The target is prefoldin subunit beta from Candidatus Pacearchaeota, or possibly one domain of it: MNLDQKTTQKIQELQLTEQNLQNFSLQKQSIQVEINEIVNALTEISKTKDDVFRVLGGIMIKANKEDLKKELEDKQKVLEIRINSFDKQEKMLEEKSQKLREELNEAMKNIPINQ

The starting minibinder is: MSAEELIELADRLERLAIRVFDDGEERREVVSELEELKEELKSGPASEAMLDRIWSQLLRLWGEILQYARNN

Backbone model:
Amino acid sequence: MNLDQKTTQKIQELQLTEQNLQNFSLQKQSIQVEINEIVNALTEISKTKDDVFRVLGGIMIKANKEDLKKELEDKQKVLEIRINSFDKQEKMLEEKSQKLREELNEAMKNIPINQ
Amino acid sequence: MSAEELIELADRLERLAIRVFDDGEERREVVSELEELKEELKSGPASEAMLDRIWSQLLRLWGEILQYARNN
């Protein structure tokens, strides 16, 4: 395998690694938005004396406040665990990306131009 | 890399592209993109984010040149 093939493979690996990092970042943003919505809902449930409702299949169904609060809190915990898992995966990919970038940066400095 | 080093790298890639690509649209597209990146580097203060983005674009262009050389 010559240097051009090895270099091409490293470039492709870095591009894939950085694409995966972007995908994890987008998934974390989506989860954070969902967590924020849960926090807002929990706040409104605590403030109101009125009935609360959930949407099931496009209709609104009256819900027990304490049951809904527990359900939202449990969902928040699950989502926070998922963010932590994505954080761990991102750290591994960031280390790989940094190593690949360093290797490719050195290779780019040595591109032959006198031929 | 500094802005100056990236300009030098873009010059090297341009020379490589001229050697590797046949005279045609693919060569012109790669050379044009390299010239635009050099102009961006020359046109004002370089932020760290700008330098990182241009570095990544130069890496992509280098990969395209290598892939063309392998296929042709």
């Amino acid at each position: 395998m010559n240097l051009d093939q090895k270099t091409t493979q490293k470039i492709q690996e870095l591009q894939l690694t950085e694409q995966n990092l972007q995908n994890f970042s987008l998934q974390k943003q989506s989860i954070q938005v969902e967590i924020n919505e849960i926090v807002n809902a929990l706040t409104e449930i605590s403030k109101t004396k009125d009935d609360v409702f959930r949407v099931l299949g496009g209709i609104m169904i009256k819900a027990n406040k304490e049951d809904l609060k527990k359900e939202l809190e449990d969902k928040q915990k699950v989502l926070e665990i998922r963010i932590n898992s994505f954080d761990k995966q991102e750290k591994m990919l960031e280390e790989k990306s940094q190593k690949l970038r360093e290797e490719l940066n050195e290779a780019m400095k040595n591109i032959p131009i006198n031929q | 890399m500094s802005a100056e080093e990236l300009i030098e790298l873009a010059d090297r890639l341009e020379r490589l592209a001229i050697r590797v690509f046949d005279d045609g649209e693919e060569r012109r597209e790669v050379v044009s993109e390299l010239e635009e990146l050099k102009e961006e580097l020359k046109s004002g203060p370089a932020s760290e984010a700008m330098l990182d983005r241009i570095w990544s674009q130069l890496l992509r262009l280098w990969g395209e040149i290598l892939q063309y050389a392998r296929n042709n």

All structures and outcomes here come from computed predictions, not from measurements of binding.

What happens if binder Arg15 goes to Val, Trp62 to His and Leu66 to Phe? The design ranks far lower. Arg15 originally rests on target Ile113, Leu66 on Thr7, and Trp62 across target Thr7, Ile11, Ala107, Met108 and Ile111. The mutant cannot be placed reliably on the target, so no individual mutation can be blamed.

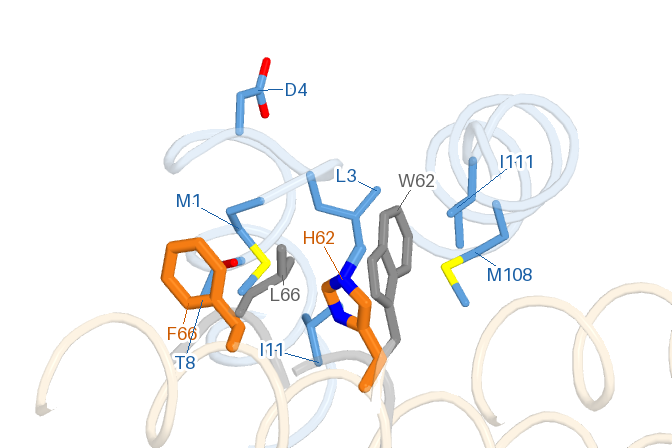
Binder Trp62 to His and Leu66 to Phe near target Ile11, Met108 and Ile111, with old side chains gray, new ones orange and target residues blue. Throughout, dashed lines are the polar contacts of just the one model drawn; a bond that most other predictions lack is treated as absent in the text.

How does the starting design take Leu9 to Val, Leu13 to Phe and Leu66 to Phe? It ranks lower. Val9 keeps target Met108, Phe13 adds Met108 to its contact with Ile111, and Phe66 leaves target Thr7 for Leu3 and Thr8. Binder Glu5 also gains a salt bridge to target Lys109, so extra contacts do not guarantee improvement.

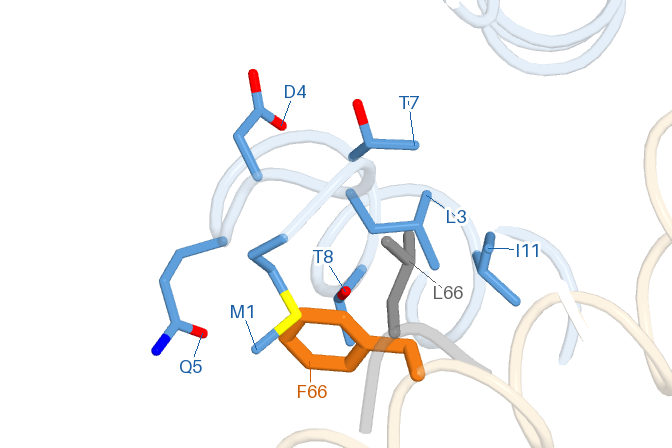
Binder Leu66 to Phe near target Leu3, Thr7 and Thr8.

And Leu16 to Phe alone, in the binder's first helix? The ranking is about the same. The ring lies against target Ile111, which the leucine only grazes, but the parent sequence, meaning the best so far, remains the starting one.

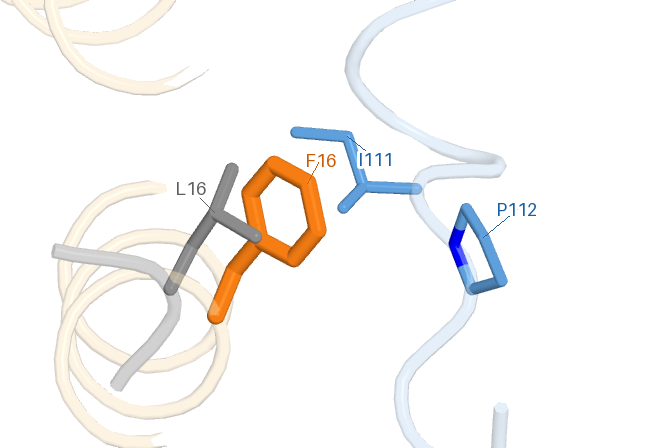
Binder Leu16 to Phe beside target Ile111 and Pro112.

What about Ser56 to Met, in the third helix? This is predicted to bind better and joins the parent sequence. The serine's hydrogen bond to target Arg101 gives way to methionine packing against target Leu14. Covering that nonpolar side chain probably outweighs both this bond and another lost between binder Arg12 and the backbone of target Ile111.

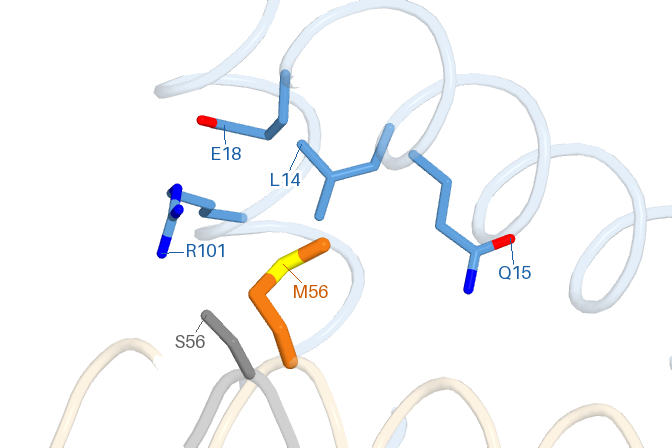
Binder Ser56 to Met among target Leu14, Glu18 and Arg101.

Where do Arg12 to Val, Asp52 to Met and Met56 to Phe lead? The calculation disfavors them. Val12 touches target Ile111 as well as Ile113, and Phe56 keeps Leu14 while reaching Glu18 and Arg101. Met52, however, makes no lasting contact, and losing the aspartate's salt bridge to target Arg101 is one plausible cost.

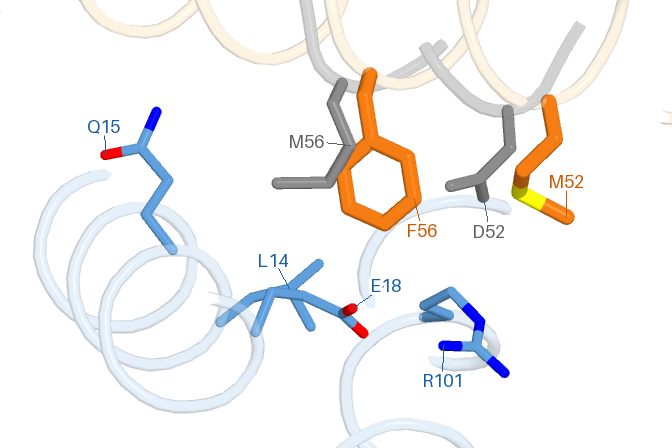
Binder Met56 to Phe and Asp52 to Met near target Leu14 and Arg101.

How does a round of Met56 to Glu, Arg60 to Lys and Leu66 to Val fare? It ranks far lower. Glu56 leaves target Leu14 and pairs with Arg101, close to the like charge of target Glu18, while binder Asp52 loses its own bridge to Arg101. Lys60 drops a marginal contact with target Gln15, and Val66 shifts from Thr7 to Asp4.

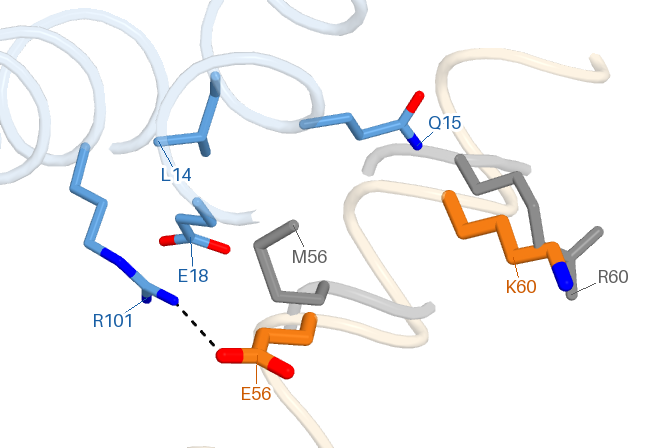
Binder Met56 to Glu and Arg60 to Lys near target Gln15, Glu18 and Arg101.

What if Met56 to Glu comes with Leu13 to Phe and Arg15 to Lys instead? Predicted binding is again far worse. Phe13 settles on target Met108 and Ile111, and Lys15 on Ile113. Glu56 once more trades Leu14 for a position between Arg101 and Glu18. Lost packing and charge repulsion make it the shared suspect, though neither round isolates it.

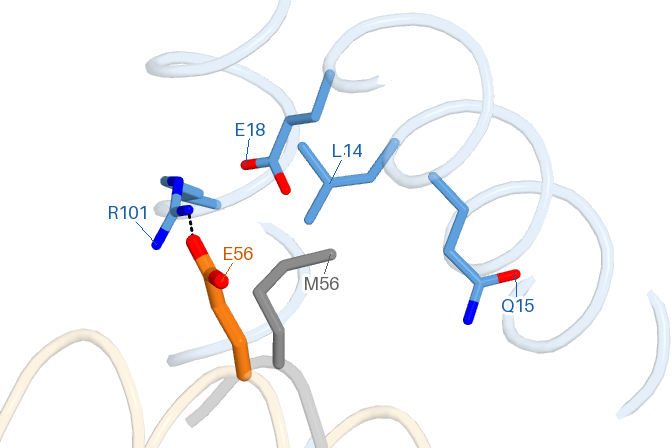
Binder Met56 to Glu near target Leu14, Glu18 and Arg101.

What comes of Leu16 to Ala, Asp52 to Glu and Trp62 to Val? The calculation strongly disfavors the combination. Glu52 preserves the bridge to target Arg101, and Ala16 touches Ile113 as binder Arg12 lets go of it. Val62 keeps target Ile11 and Ile111 but loses Thr7, Ala107 and Met108, suggesting that it is too small for this hydrophobic patch.

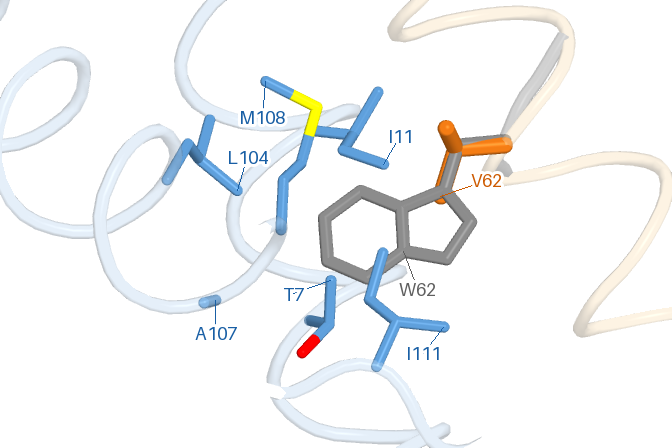
Binder Trp62 to Val among target Thr7, Ile11, Ala107, Met108 and Ile111.

How do Leu9 to Tyr, Arg15 to Ser and Leu66 to Tyr compare with the parent sequence? They rank lower. Tyr9 adds target Lys109 to Met108, and Ser15 hydrogen-bonds to Asn114. Tyr66 moves off Thr7 onto Leu3, Asp4 and Thr8, and binder Arg70 loses target Gln5. A ring at 66 may fit poorly, but the contacts do not settle the cause.

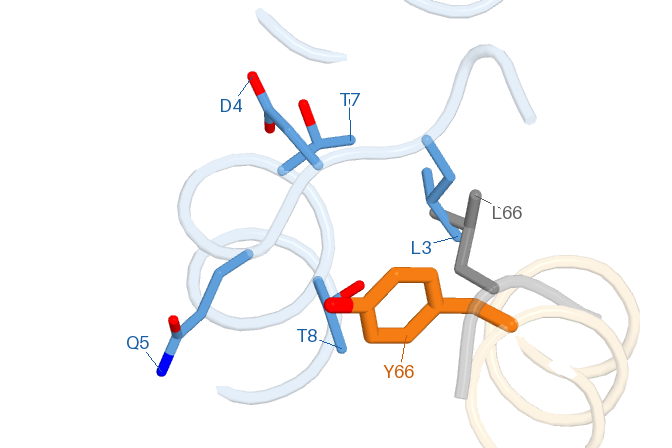
Binder Leu66 to Tyr near target Leu3, Asp4, Thr7 and Thr8.

What does Met56 to Gln do by itself? It is predicted to bind worse. Glutamine is about as long as methionine, yet it leaves target Leu14 and merely brushes Glu18 and Arg101. This supports the idea that methionine helps through its nonpolar character.

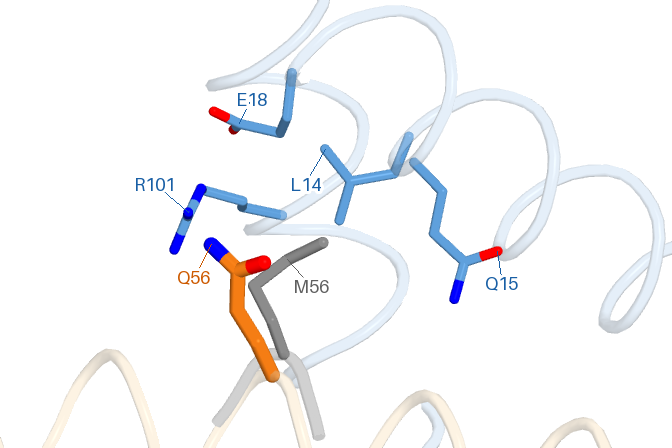
Binder Met56 to Gln near target Leu14, Glu18 and Arg101.

Suppose the third helix takes Leu59 to Trp, Leu66 to Ser and Arg70 to Tyr? The design ranks far lower. In the parent sequence, Leu59 nestles among target Ile11, Leu104 and Met108, with Leu66 on Thr7 and Arg70 on Gln5. The mutant has no dependable bound arrangement. Tryptophan may overcrowd the site at 59, but either other mutation could contribute.

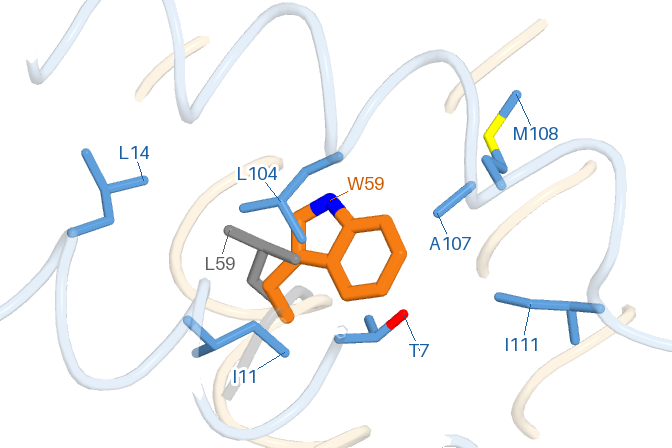
Binder Leu59 to Trp among target Ile11, Leu104 and Met108.

What is the effect of Arg19 to Asn, in the first helix? The ranking hardly moves, and the parent sequence stays. Asparagine still touches target Gln115 but lacks the arginine's hydrogen bond to its backbone, so that bond to the chain's end seems dispensable.

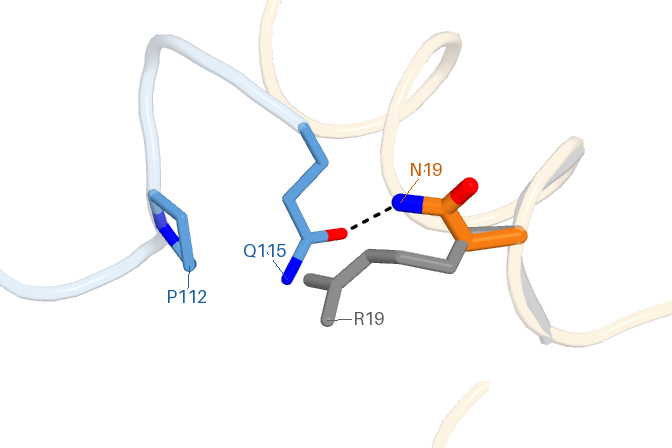
Binder Arg19 to Asn near target Pro112 and Gln115.

And Trp62 to His on its own? Predicted binding is far worse. Of the target residues under the tryptophan, histidine keeps only Ile111, losing Thr7, Ile11, Ala107 and Met108. Its smaller, more polar ring probably covers this greasy surface poorly, which could also account for the first round.

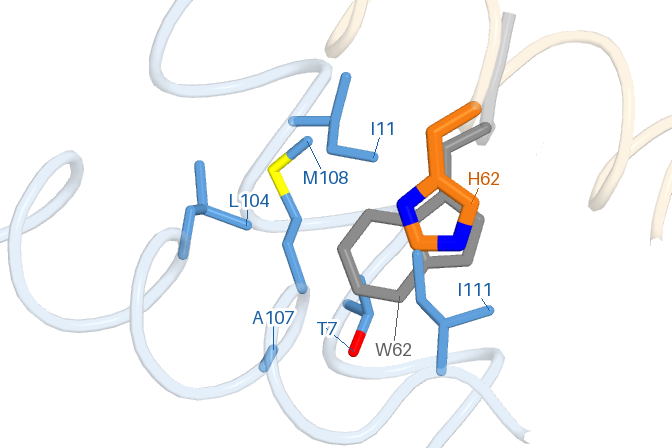
Binder Trp62 to His among target Thr7, Ile11, Ala107, Met108 and Ile111.

How about Leu58 to Phe, Trp62 to Phe and Ala69 to Lys? The calculation favors them, and all three enter the parent sequence. Phe62 retains target Thr7, Ala107, Met108 and Ile111, so a nonpolar ring can apparently stand in for tryptophan. Positions 58 and 69 previously had no steady partner, but Phe58 now skims target Met108 and Lys69 forms a salt bridge with Asp4. Binder Arg19 also gains backbone hydrogen bonds to target Pro112 and Ile113. The credit cannot be divided.

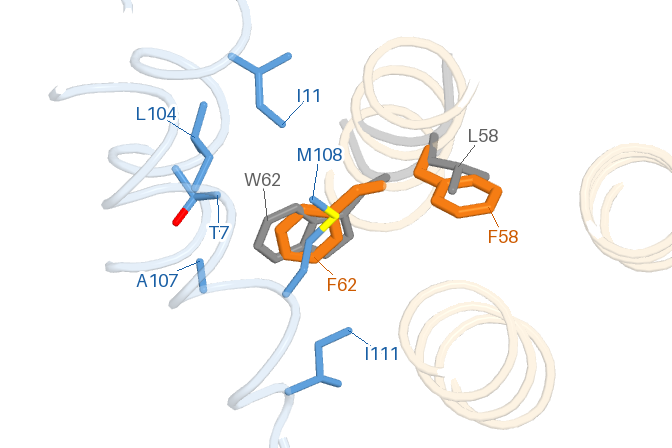
Binder Trp62 to Phe and Leu58 to Phe near target Ala107, Met108 and Ile111.

What follows from Leu9 to Ile, Leu59 to Val and Arg70 to Met? This design ranks higher and becomes the parent sequence. Ile9 adds target Lys109 to Met108, and Met70 lies along Asp4, Gln5 and Thr8, where arginine only grazed Gln5. Val59 keeps Ile11 but gives up Leu104 and Met108. Wider packing at the edges may offset that loss, though no mutation is tested alone.

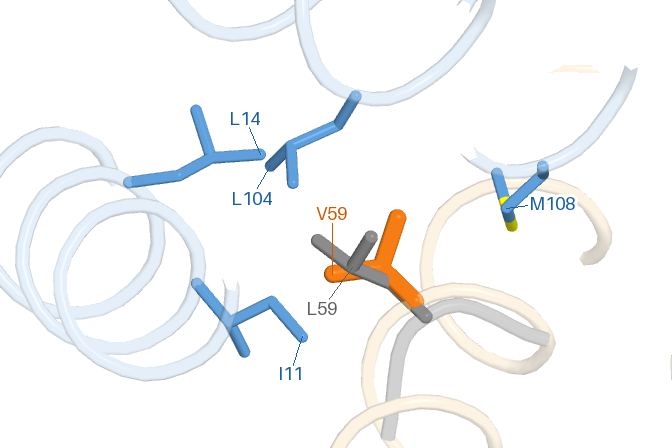
Binder Leu59 to Val near target Ile11, Leu104 and Met108.

Does Gly44 to Gln, in a binder loop, change anything? The design ranks about level, and the mutation is not kept. Neither residue makes steady contact with the target.

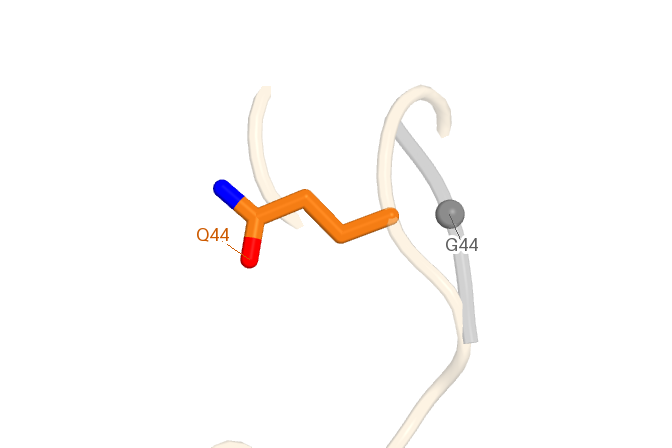
Binder Gly44 to Gln, with no target residue near enough to show.

What about Arg19 to Tyr? Predicted binding is essentially unchanged, so arginine stays. Tyrosine loses the hydrogen bond to target Gln115 and scarcely reaches that residue, again suggesting that little depends on this contact.

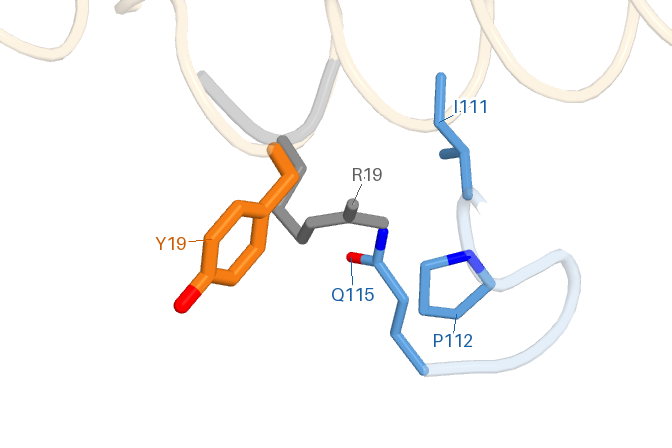
Binder Arg19 to Tyr near target Ile111, Pro112 and Gln115.

How does the parent sequence respond to Leu13 to Phe, Lys69 to Ile and Met70 to Leu? It is predicted to bind worse. Phe13 adds target Met108, but binder Arg12 stops packing against Ile111. Ile69 cannot form the salt bridge to target Asp4, and Leu70 loses Thr8. Losing the charge pair is a likely contributor, although every design with Phe13 has also ranked lower.

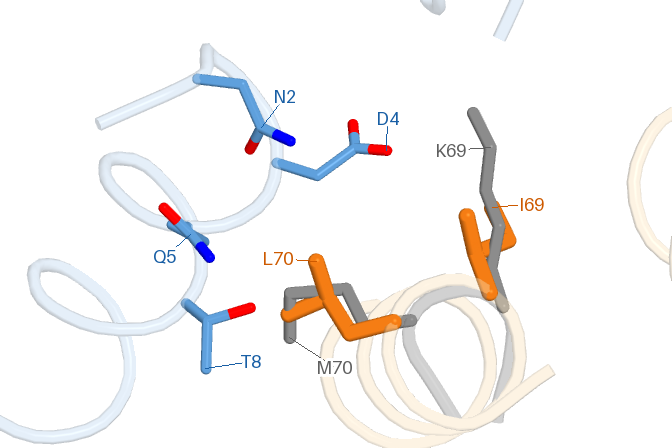
Binder Met70 to Leu and Lys69 to Ile near target Asp4, Gln5 and Thr8.

And Ile18 to Tyr, in the first helix? The calculation shows no real preference, and the parent sequence stands. Neither side chain engages the target steadily.

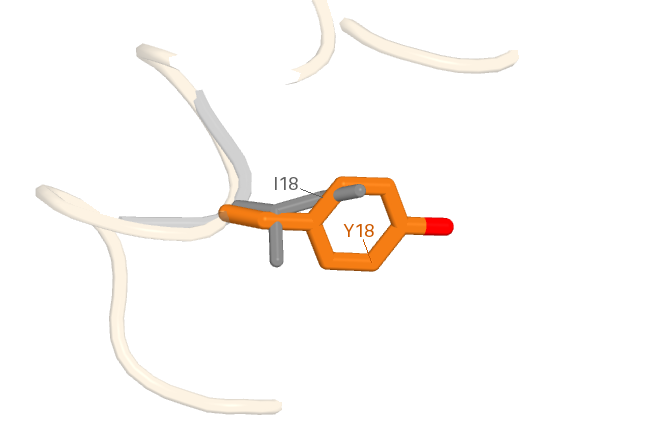
Binder Ile18 to Tyr, with no target residue close enough to draw.

The best design carries Leu9 to Ile, Ser56 to Met, Leu58 to Phe, Leu59 to Val, Trp62 to Phe, Ala69 to Lys and Arg70 to Met. It ranks far higher than the start, with a confidently predicted interface, and reads: MSAEELIEIADRLERLAIRVFDDGEERREVVSELEELKEELKSGPASEAMLDRIWMQFVRLFGEILQYKMNN

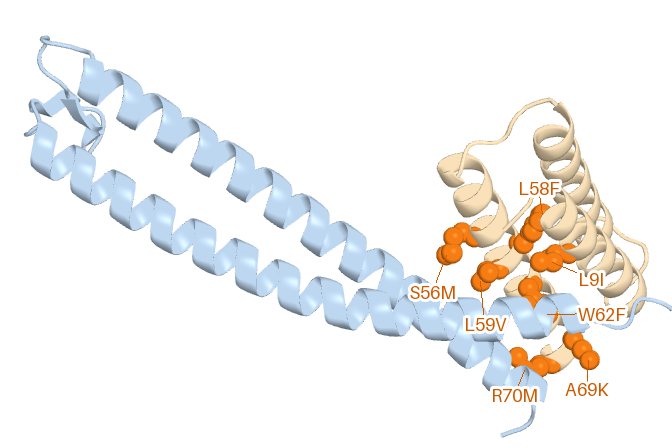
The final complex, with the target pale blue, the binder pale orange and side chains that differ from the start as orange spheres.

For this target, the predictions favor a nonpolar face on the binder's third helix. Position 62 needs a large hydrophobic ring, Trp or Phe, over target Thr7, Ile11, Ala107, Met108 and Ile111. Position 56 does best with Met against target Leu14, and position 59 accepts Leu or Val against Ile11. Binder Trp55, never mutated, spans target Leu14, Arg101, Leu104, Asn105 and Met108.

Around this core, the favored designs pair binder Asp52 with target Arg101 and Lys69 with Asp4, and place Leu66 and Met70 near the start of the target's chain. In the first helix, Ile9, Arg12 and Leu13 cover target Met108, Lys109, Ile111 and Ile113, while the mutations tried singly at 16, 18, 19 and 44 matter little.

The calculation most clearly disfavors His at 62 and Gln at 56. Glu at 56, Val at 62, Trp at 59, Phe at 13 and replacements for Leu66 also look worth avoiding, though each is seen only alongside other mutations.